User: The target is DNA polymerase III subunit chi from Gammaproteobacteria.

Target sequence: MAQINFYSLTQGDAESRLEVACRLAEKAFGLGHKIFIQVNDEQQRRQLDELLWLFKANSFIPHAIGNSGSELVEIDIKPSAVHQDVLINLSSGSCEQFQHYSRINEIVGPDKDSLDNGRRNYRFYKAQGFKPDTHKV

Starting minibinder: MKSKEELKEEAYKEKYEDLLELYRGLGSRIAKRAYNKFMKKFRQLKREGEDEMAEIIEFKASILKEVYEELKKEEKRRKRKNR

All structures and binding outcomes here are computer predictions, not measurements.

What happens with Lys15Ser and Lys60Leu? Binder Lys15 rests on target Phe60, while binder Lys60 touches the target's Ala57 and Phe60 and hydrogen-bonds to its Ser59 side chain and the backbone of Trp53, Lys56 and Ser59.

Model: This variant is expected to be a much weaker binder, with no reliable pose. Leucine cannot donate those hydrogen bonds, a likely cost, though Ser15 may contribute.

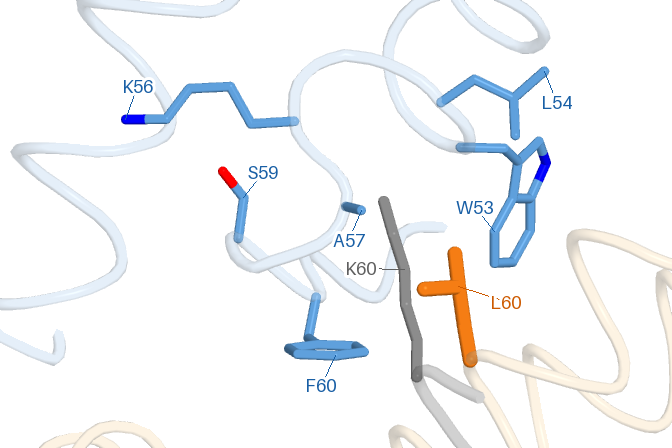
Lys60Leu near target Trp53, Lys56, Ser59 and Phe60, with the old side chain gray, the new one orange and target residues blue. Dashes in these pictures mark polar contacts in a single prediction; the text counts only contacts that most of the models share.

User: What about Phe38Trp and Ile57Leu? Phe38, on helix 2, contacts target Trp53, Phe60, Ile61 and Pro62; Ile57, on helix 3, meets target Trp53 and Leu54.

Model: The predicted effect is strongly negative, and the placement becomes uncertain. A larger ring and differently branched neighbor may fit this hydrophobic patch poorly.

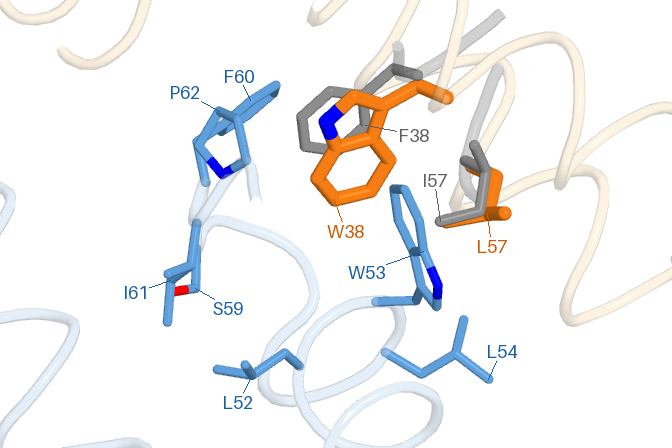
Phe38Trp and Ile57Leu beside target Trp53, Leu54 and Phe60.

User: And Phe38Arg, Ile56Leu and Lys60Ile? Ile56 lies against target Leu54, beside the patch that Phe38 and Lys60 engage.

Model: Much weaker binding is expected, without a dependable pose. Putting charge among hydrophobic residues and removing the lysine's backbone bonds could both hurt.

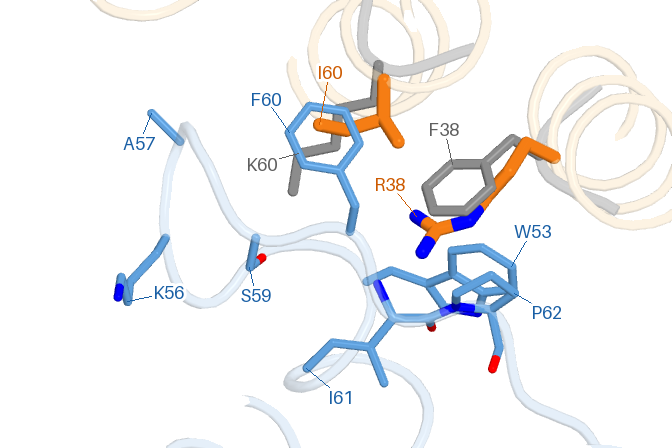
Lys60Ile and Phe38Arg, laid onto the earlier pose, near target Trp53, Ser59 and Phe60.

User: How do Tyr23Val and Leu26Met fare? On helix 1, Tyr23 grazes target Phe29 and Pro62, and Leu26 brushes target Leu72.

Model: The predicted effect is negative, and no pose is trustworthy. Such light original contacts do little to explain it.

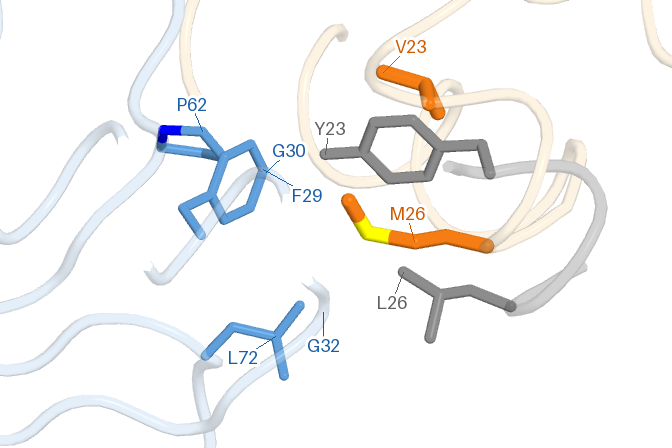
Leu26Met and Tyr23Val near target Phe29, Pro62 and Leu72.

User: What of Ile56Ser, Lys60His and Leu64Ala? Ile56 covers target Leu54, Lys60 bonds to the target's loop, and Leu64 just reaches target Phe60.

Model: A far weaker binder is expected, with its position unresolved. Histidine probably lacks lysine's reach, and the other replacements remove hydrophobic surface.

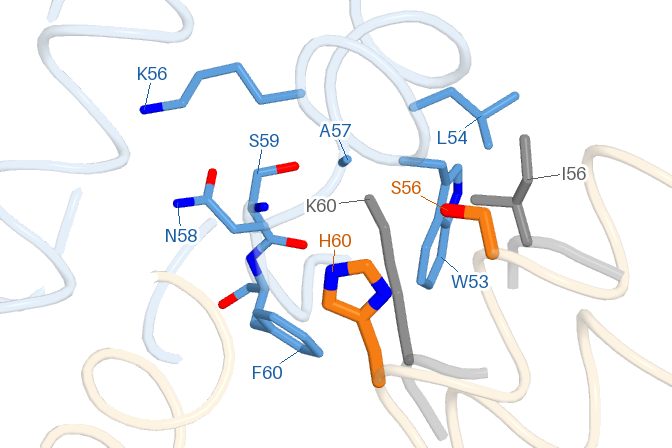
Lys60His and Ile56Ser, laid onto the earlier pose, near target Leu54, Lys56 and Ser59.

User: Suppose those loop contacts of Lys60 and Leu64 are changed through Lys60Phe and Leu64Ser?

Model: The predicted effect is again heavily negative, with no settled pose. An aromatic ring presumably cannot substitute for an amine among backbone carbonyls, although Ser64 may share the blame.

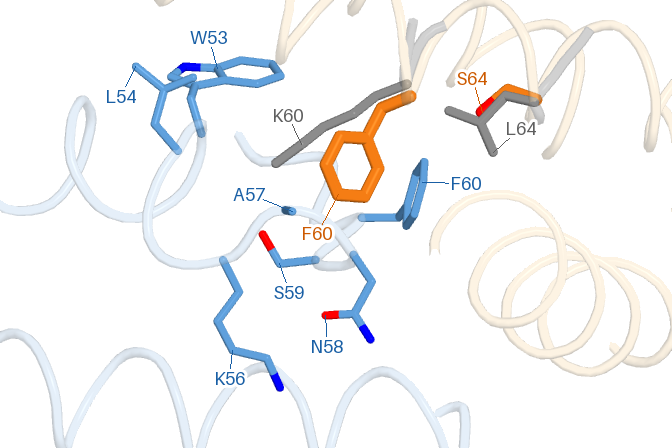
Lys60Phe and Leu64Ser, laid onto the earlier pose, near target Trp53, Ser59 and Phe60.

User: What about Lys60Arg, at the same backbone site, with Ile63Leu? Ile63 leans on target Phe60.

Model: Predicted binding is about unchanged, so the start remains the incumbent. Arg60 bonds to the target backbone at Trp53, Leu54, Lys56 and Ser59, and Leu63 keeps the contact with target Phe60. A long, positively charged donor seems to suit position 60.

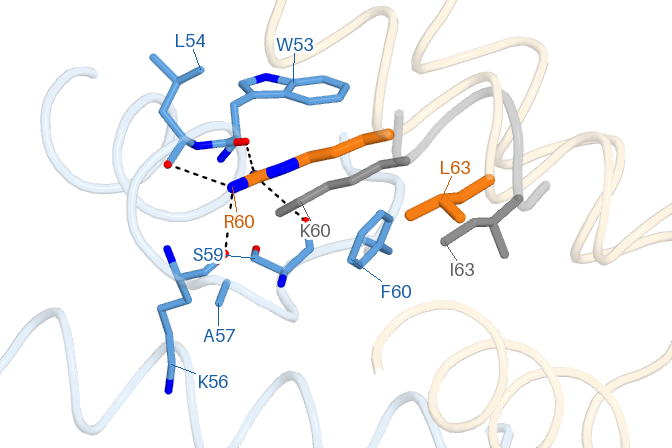
Lys60Arg and Ile63Leu beside target Trp53, Leu54, Lys56, Ser59 and Phe60.

User: How about Lys37Asn and Met53Lys? Lys37 forms a salt bridge with target Glu71, and Met53 touches target Leu54.

Model: This variant is expected to be a stronger binder and becomes the incumbent. Asn37 meets target Trp53 and hydrogen-bonds to target Glu71 and the His63 backbone. Lys53 keeps the Leu54 contact and adds a salt bridge to target Glu50, plausibly because lysine combines a greasy stem with a charged tip. Either replacement could account for the gain.

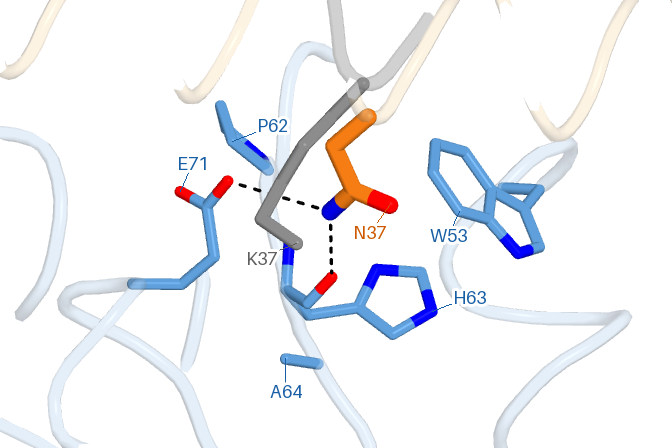
Lys37Asn near target Trp53, His63 and Glu71.

User: From there, what do Ala34Ser and Ile56Tyr do? Ala34 sits against target Pro62, and Ile56 against target Leu54.

Model: The predicted effect is neutral, and neither is kept. Ser34 hydrogen-bonds to target Glu71 and Tyr56 meets target Ala57, perhaps just trading old contacts for comparable ones.

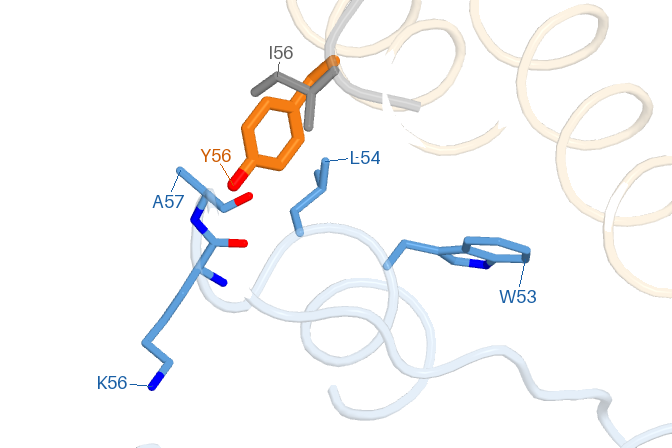
Ile56Tyr near target Leu54 and Ala57.

User: And Lys53Arg with Lys60Ser? Lys53 pairs with target Glu50, while Lys60 still grips the target backbone.

Model: Expect a much weaker binder, with no credible pose. Arg53 retains the charge, so the likelier cause is a serine too short to bridge the target's carbonyls.

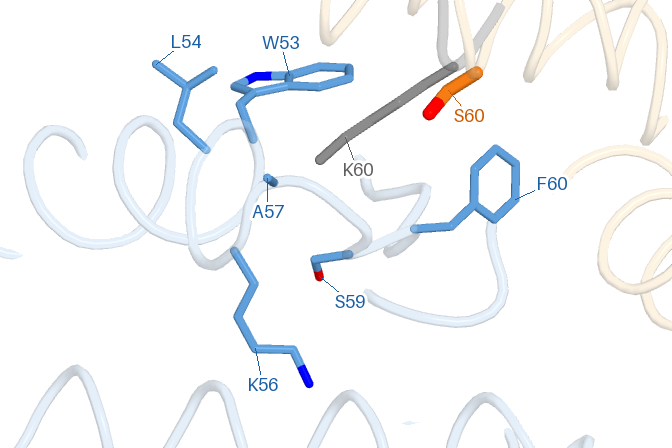
Lys60Ser near target Trp53, Lys56 and Ser59.

User: What comes of Glu14Ser, Leu19Ala and Arg33Tyr? Glu14 has no lasting target contact, Leu19 touches target Phe29 and Phe60, and Arg33 now rests by target Ser70.

Model: The predicted effect is positive, making this the incumbent. Tyr33 lies against target Pro62 and Leu72 and hydrogen-bonds to target Glu71 and the Leu72 backbone. Ala19 retains only target Phe60, and Ser14 remains unengaged. Binder Asp18 and Tyr23 gain bonds to target Asn58 and the Phe60 backbone, respectively, while Asn37 loses its bond to target Glu71. Tyrosine's ring and hydroxyl plausibly suit this mixed surface, but its contribution is not isolated.

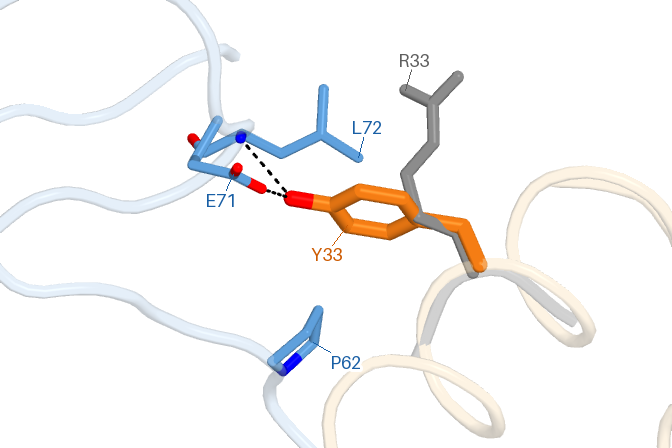
Arg33Tyr near target Pro62, Glu71 and Leu72, with the old binder laid onto the new pose.

User: What about Tyr23His and Lys53Glu? Tyr23 touches target Phe29 besides making that backbone bond, and Lys53 contacts target Glu50 and Leu54.

Model: The variant is expected to be a weaker binder. His23 keeps the Phe29 contact but loses the bond, and Glu53 only skims target Leu54. Its negative charge probably also repels target Glu50.

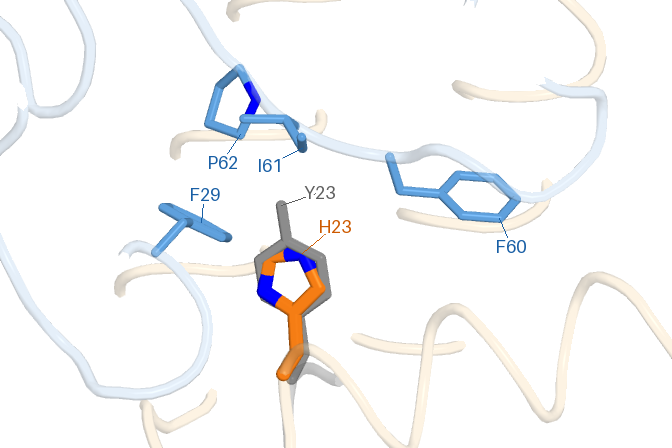
Tyr23His near target Phe29 and Phe60.

User: And Tyr33Ile, Lys53Met and Leu64Phe? Tyr33 engages target Pro62, Glu71 and Leu72, Lys53 pairs with target Glu50, and Leu64 touches target Phe60.

Model: Here the predicted effect is strongly negative. Ile33 makes no persistent contact and Met53 cannot form the salt bridge, while Phe64 still meets target Phe60. Losing polar anchors at separate sites probably adds up.

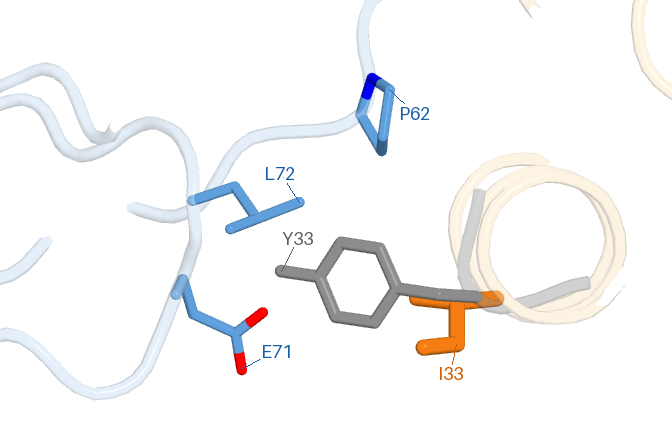
Tyr33Ile near target Pro62, Glu71 and Leu72.

User: How does this incumbent take Phe38Trp, Ile57Leu and Ile63Val? Phe38 contacts target Trp53, Phe60 and Ile61, Ile57 meets target Trp53 and Leu54, and Ile63 meets target Phe60.

Model: Weaker binding is expected. Trp38 loses target Ile61, while Leu57 and Val63 keep their partners. The first two replacements also fared badly together earlier, suggesting a shape mismatch in that pair.

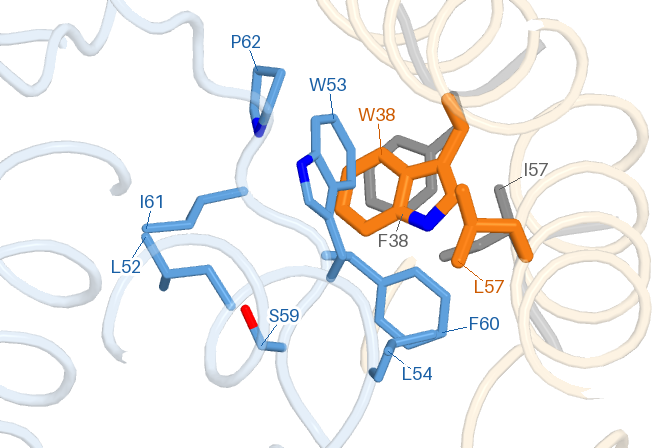
Phe38Trp and Ile57Leu beside target Trp53, Phe60 and Ile61.

User: What if Phe38Gln, in that same patch, accompanies Leu64Met, beside target Phe60?

Model: The predicted effect is negligible, and the incumbent stays. Gln38 only brushes target Trp53, Ser59 and Phe60, while Met64 retains the Phe60 contact. Binder Tyr23 now also leans on target Phe60, which may compensate. An aromatic ring at 38 thus appears dispensable in this setting.

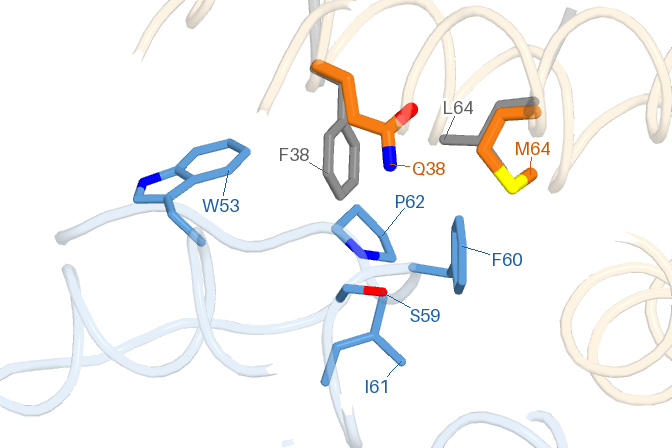
Phe38Gln and Leu64Met near target Trp53, Ser59 and Phe60.

User: What about Asp18Glu and Tyr33Leu? Asp18 hydrogen-bonds to target Asn58, and Tyr33 spans target Pro62, Glu71 and Leu72.

Model: A weaker binder is expected. Glu18 preserves its bond, but Leu33 has no stable partner, which points to the missing tyrosine as the likely cause.

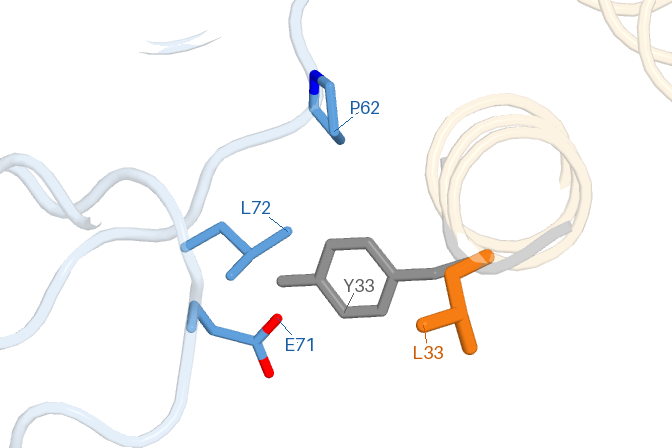
Tyr33Leu near target Pro62, Glu71 and Leu72.

User: And Tyr33Arg with Ala34Val, where both old residues touch target Pro62?

Model: The predicted effect is large and negative. Arg33 forms a salt bridge with target Glu71 and Val34 still meets target Pro62, but binder Leu22 and Ile30 lose target Phe29, and Asn37 loses its backbone bond. Charge apparently cannot replace the ring's fit, and the bulkier valine may push the helix away.

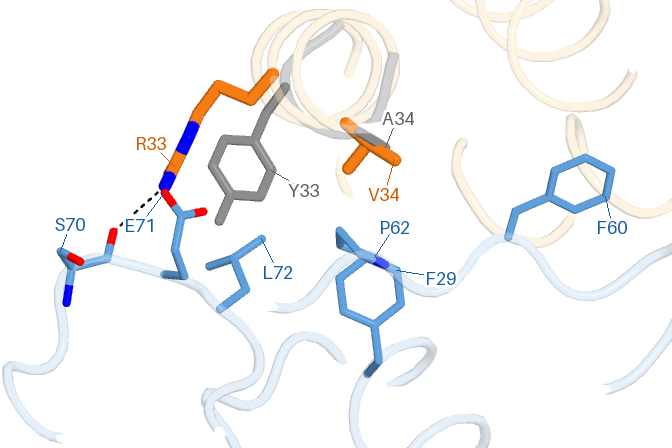
Tyr33Arg and Ala34Val near target Phe29, Pro62 and Glu71.

User: What do Lys15Arg and Ile63Val do? Lys15 lies against target Ala57 and Phe60, and Ile63 against target Phe60.

Model: This is expected to be a stronger binder and takes over as incumbent. Arg15 keeps those contacts, reaches target Asn58 and hydrogen-bonds to the target's Ala57 backbone. Binder Ser14 and Lys60 gain bonds to target Asn58 and Ser59, respectively. Val63 merely keeps its partner, so arginine's longer reach is the likelier explanation, though it is not tested alone.

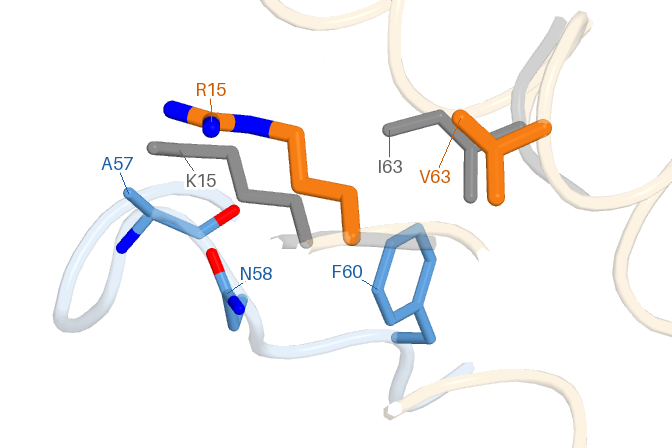
Lys15Arg and Ile63Val beside target Ala57, Asn58 and Phe60.

User: How about Tyr23Met, Leu26Met and Phe38Leu? Tyr23 and Leu26 touch target Phe29, Tyr23 also bonds to the target's Phe60 backbone, and Phe38 contacts target Trp53, Phe60 and Ile61.

Model: The predicted effect is negative. Met23 only grazes target Phe60, Met26 adds target Gly30, and Leu38 retains just target Trp53. Binder Tyr33 also loses target Leu72. The missing hydroxyl and thinner packing probably loosen the interface together.

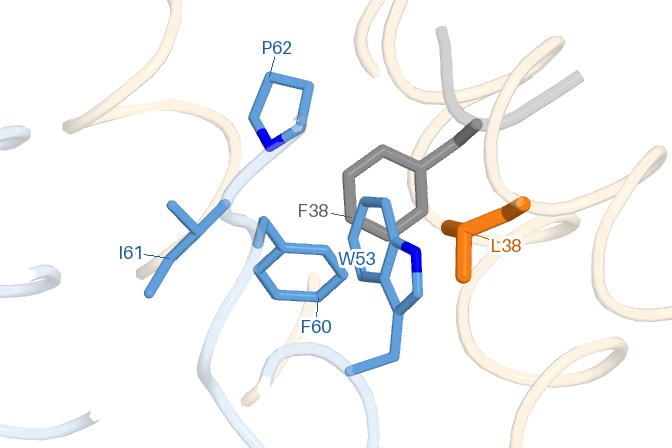
Phe38Leu near target Trp53, Phe60 and Ile61.

User: Which design is best overall?

Model: The incumbent carrying Glu14Ser, Lys15Arg, Leu19Ala, Arg33Tyr, Lys37Asn, Met53Lys and Ile63Val. It is expected to be a much stronger binder than the start, with a confidently modelled interface.

Its sequence: MKSKEELKEEAYKSRYEDALELYRGLGSRIAKYAYNNFMKKFRQLKREGEDEKAEIIEFKASVLKEVYEELKKEEKRRKRKNR

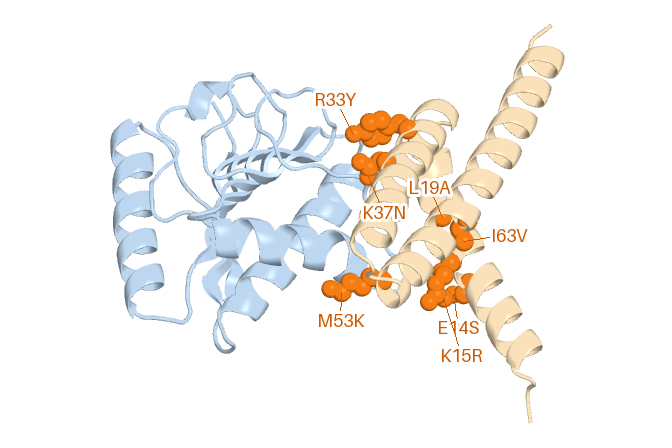
The final complex, with the target pale blue, the binder pale orange and side chains that differ from the start as orange spheres.

User: What does this target want from a binder?

Model: The predictions favor hydrophobic cover for the target's Phe29, Trp53, Leu54, Phe60 and Pro62, combined with hydrogen bonds to its exposed loop backbone. Binder Ala19, Leu22, Leu26, Ile30, Ala34, Phe38, Ile56, Ile57, Val63 and Leu64 supply much of that cover.

Among the binder's polar anchors, they favor a long cationic donor at 60, lysine or arginine, and tyrosines at 23 and 33, whose rings pack while their hydroxyls can bond. They also favor Arg15, supported by Ser14 and Asp18, around target Ala57 and Asn58, Asn37 against the target's His63 backbone, and Lys53 opposite target Glu50.

They disfavor short or uncharged residues at 60, aliphatic residues or arginine at 33, loss of Tyr23, loss of the positive charge at 53, and Trp38 paired with Leu57. Every variant combines replacements, so these preferences for individual positions remain inferences.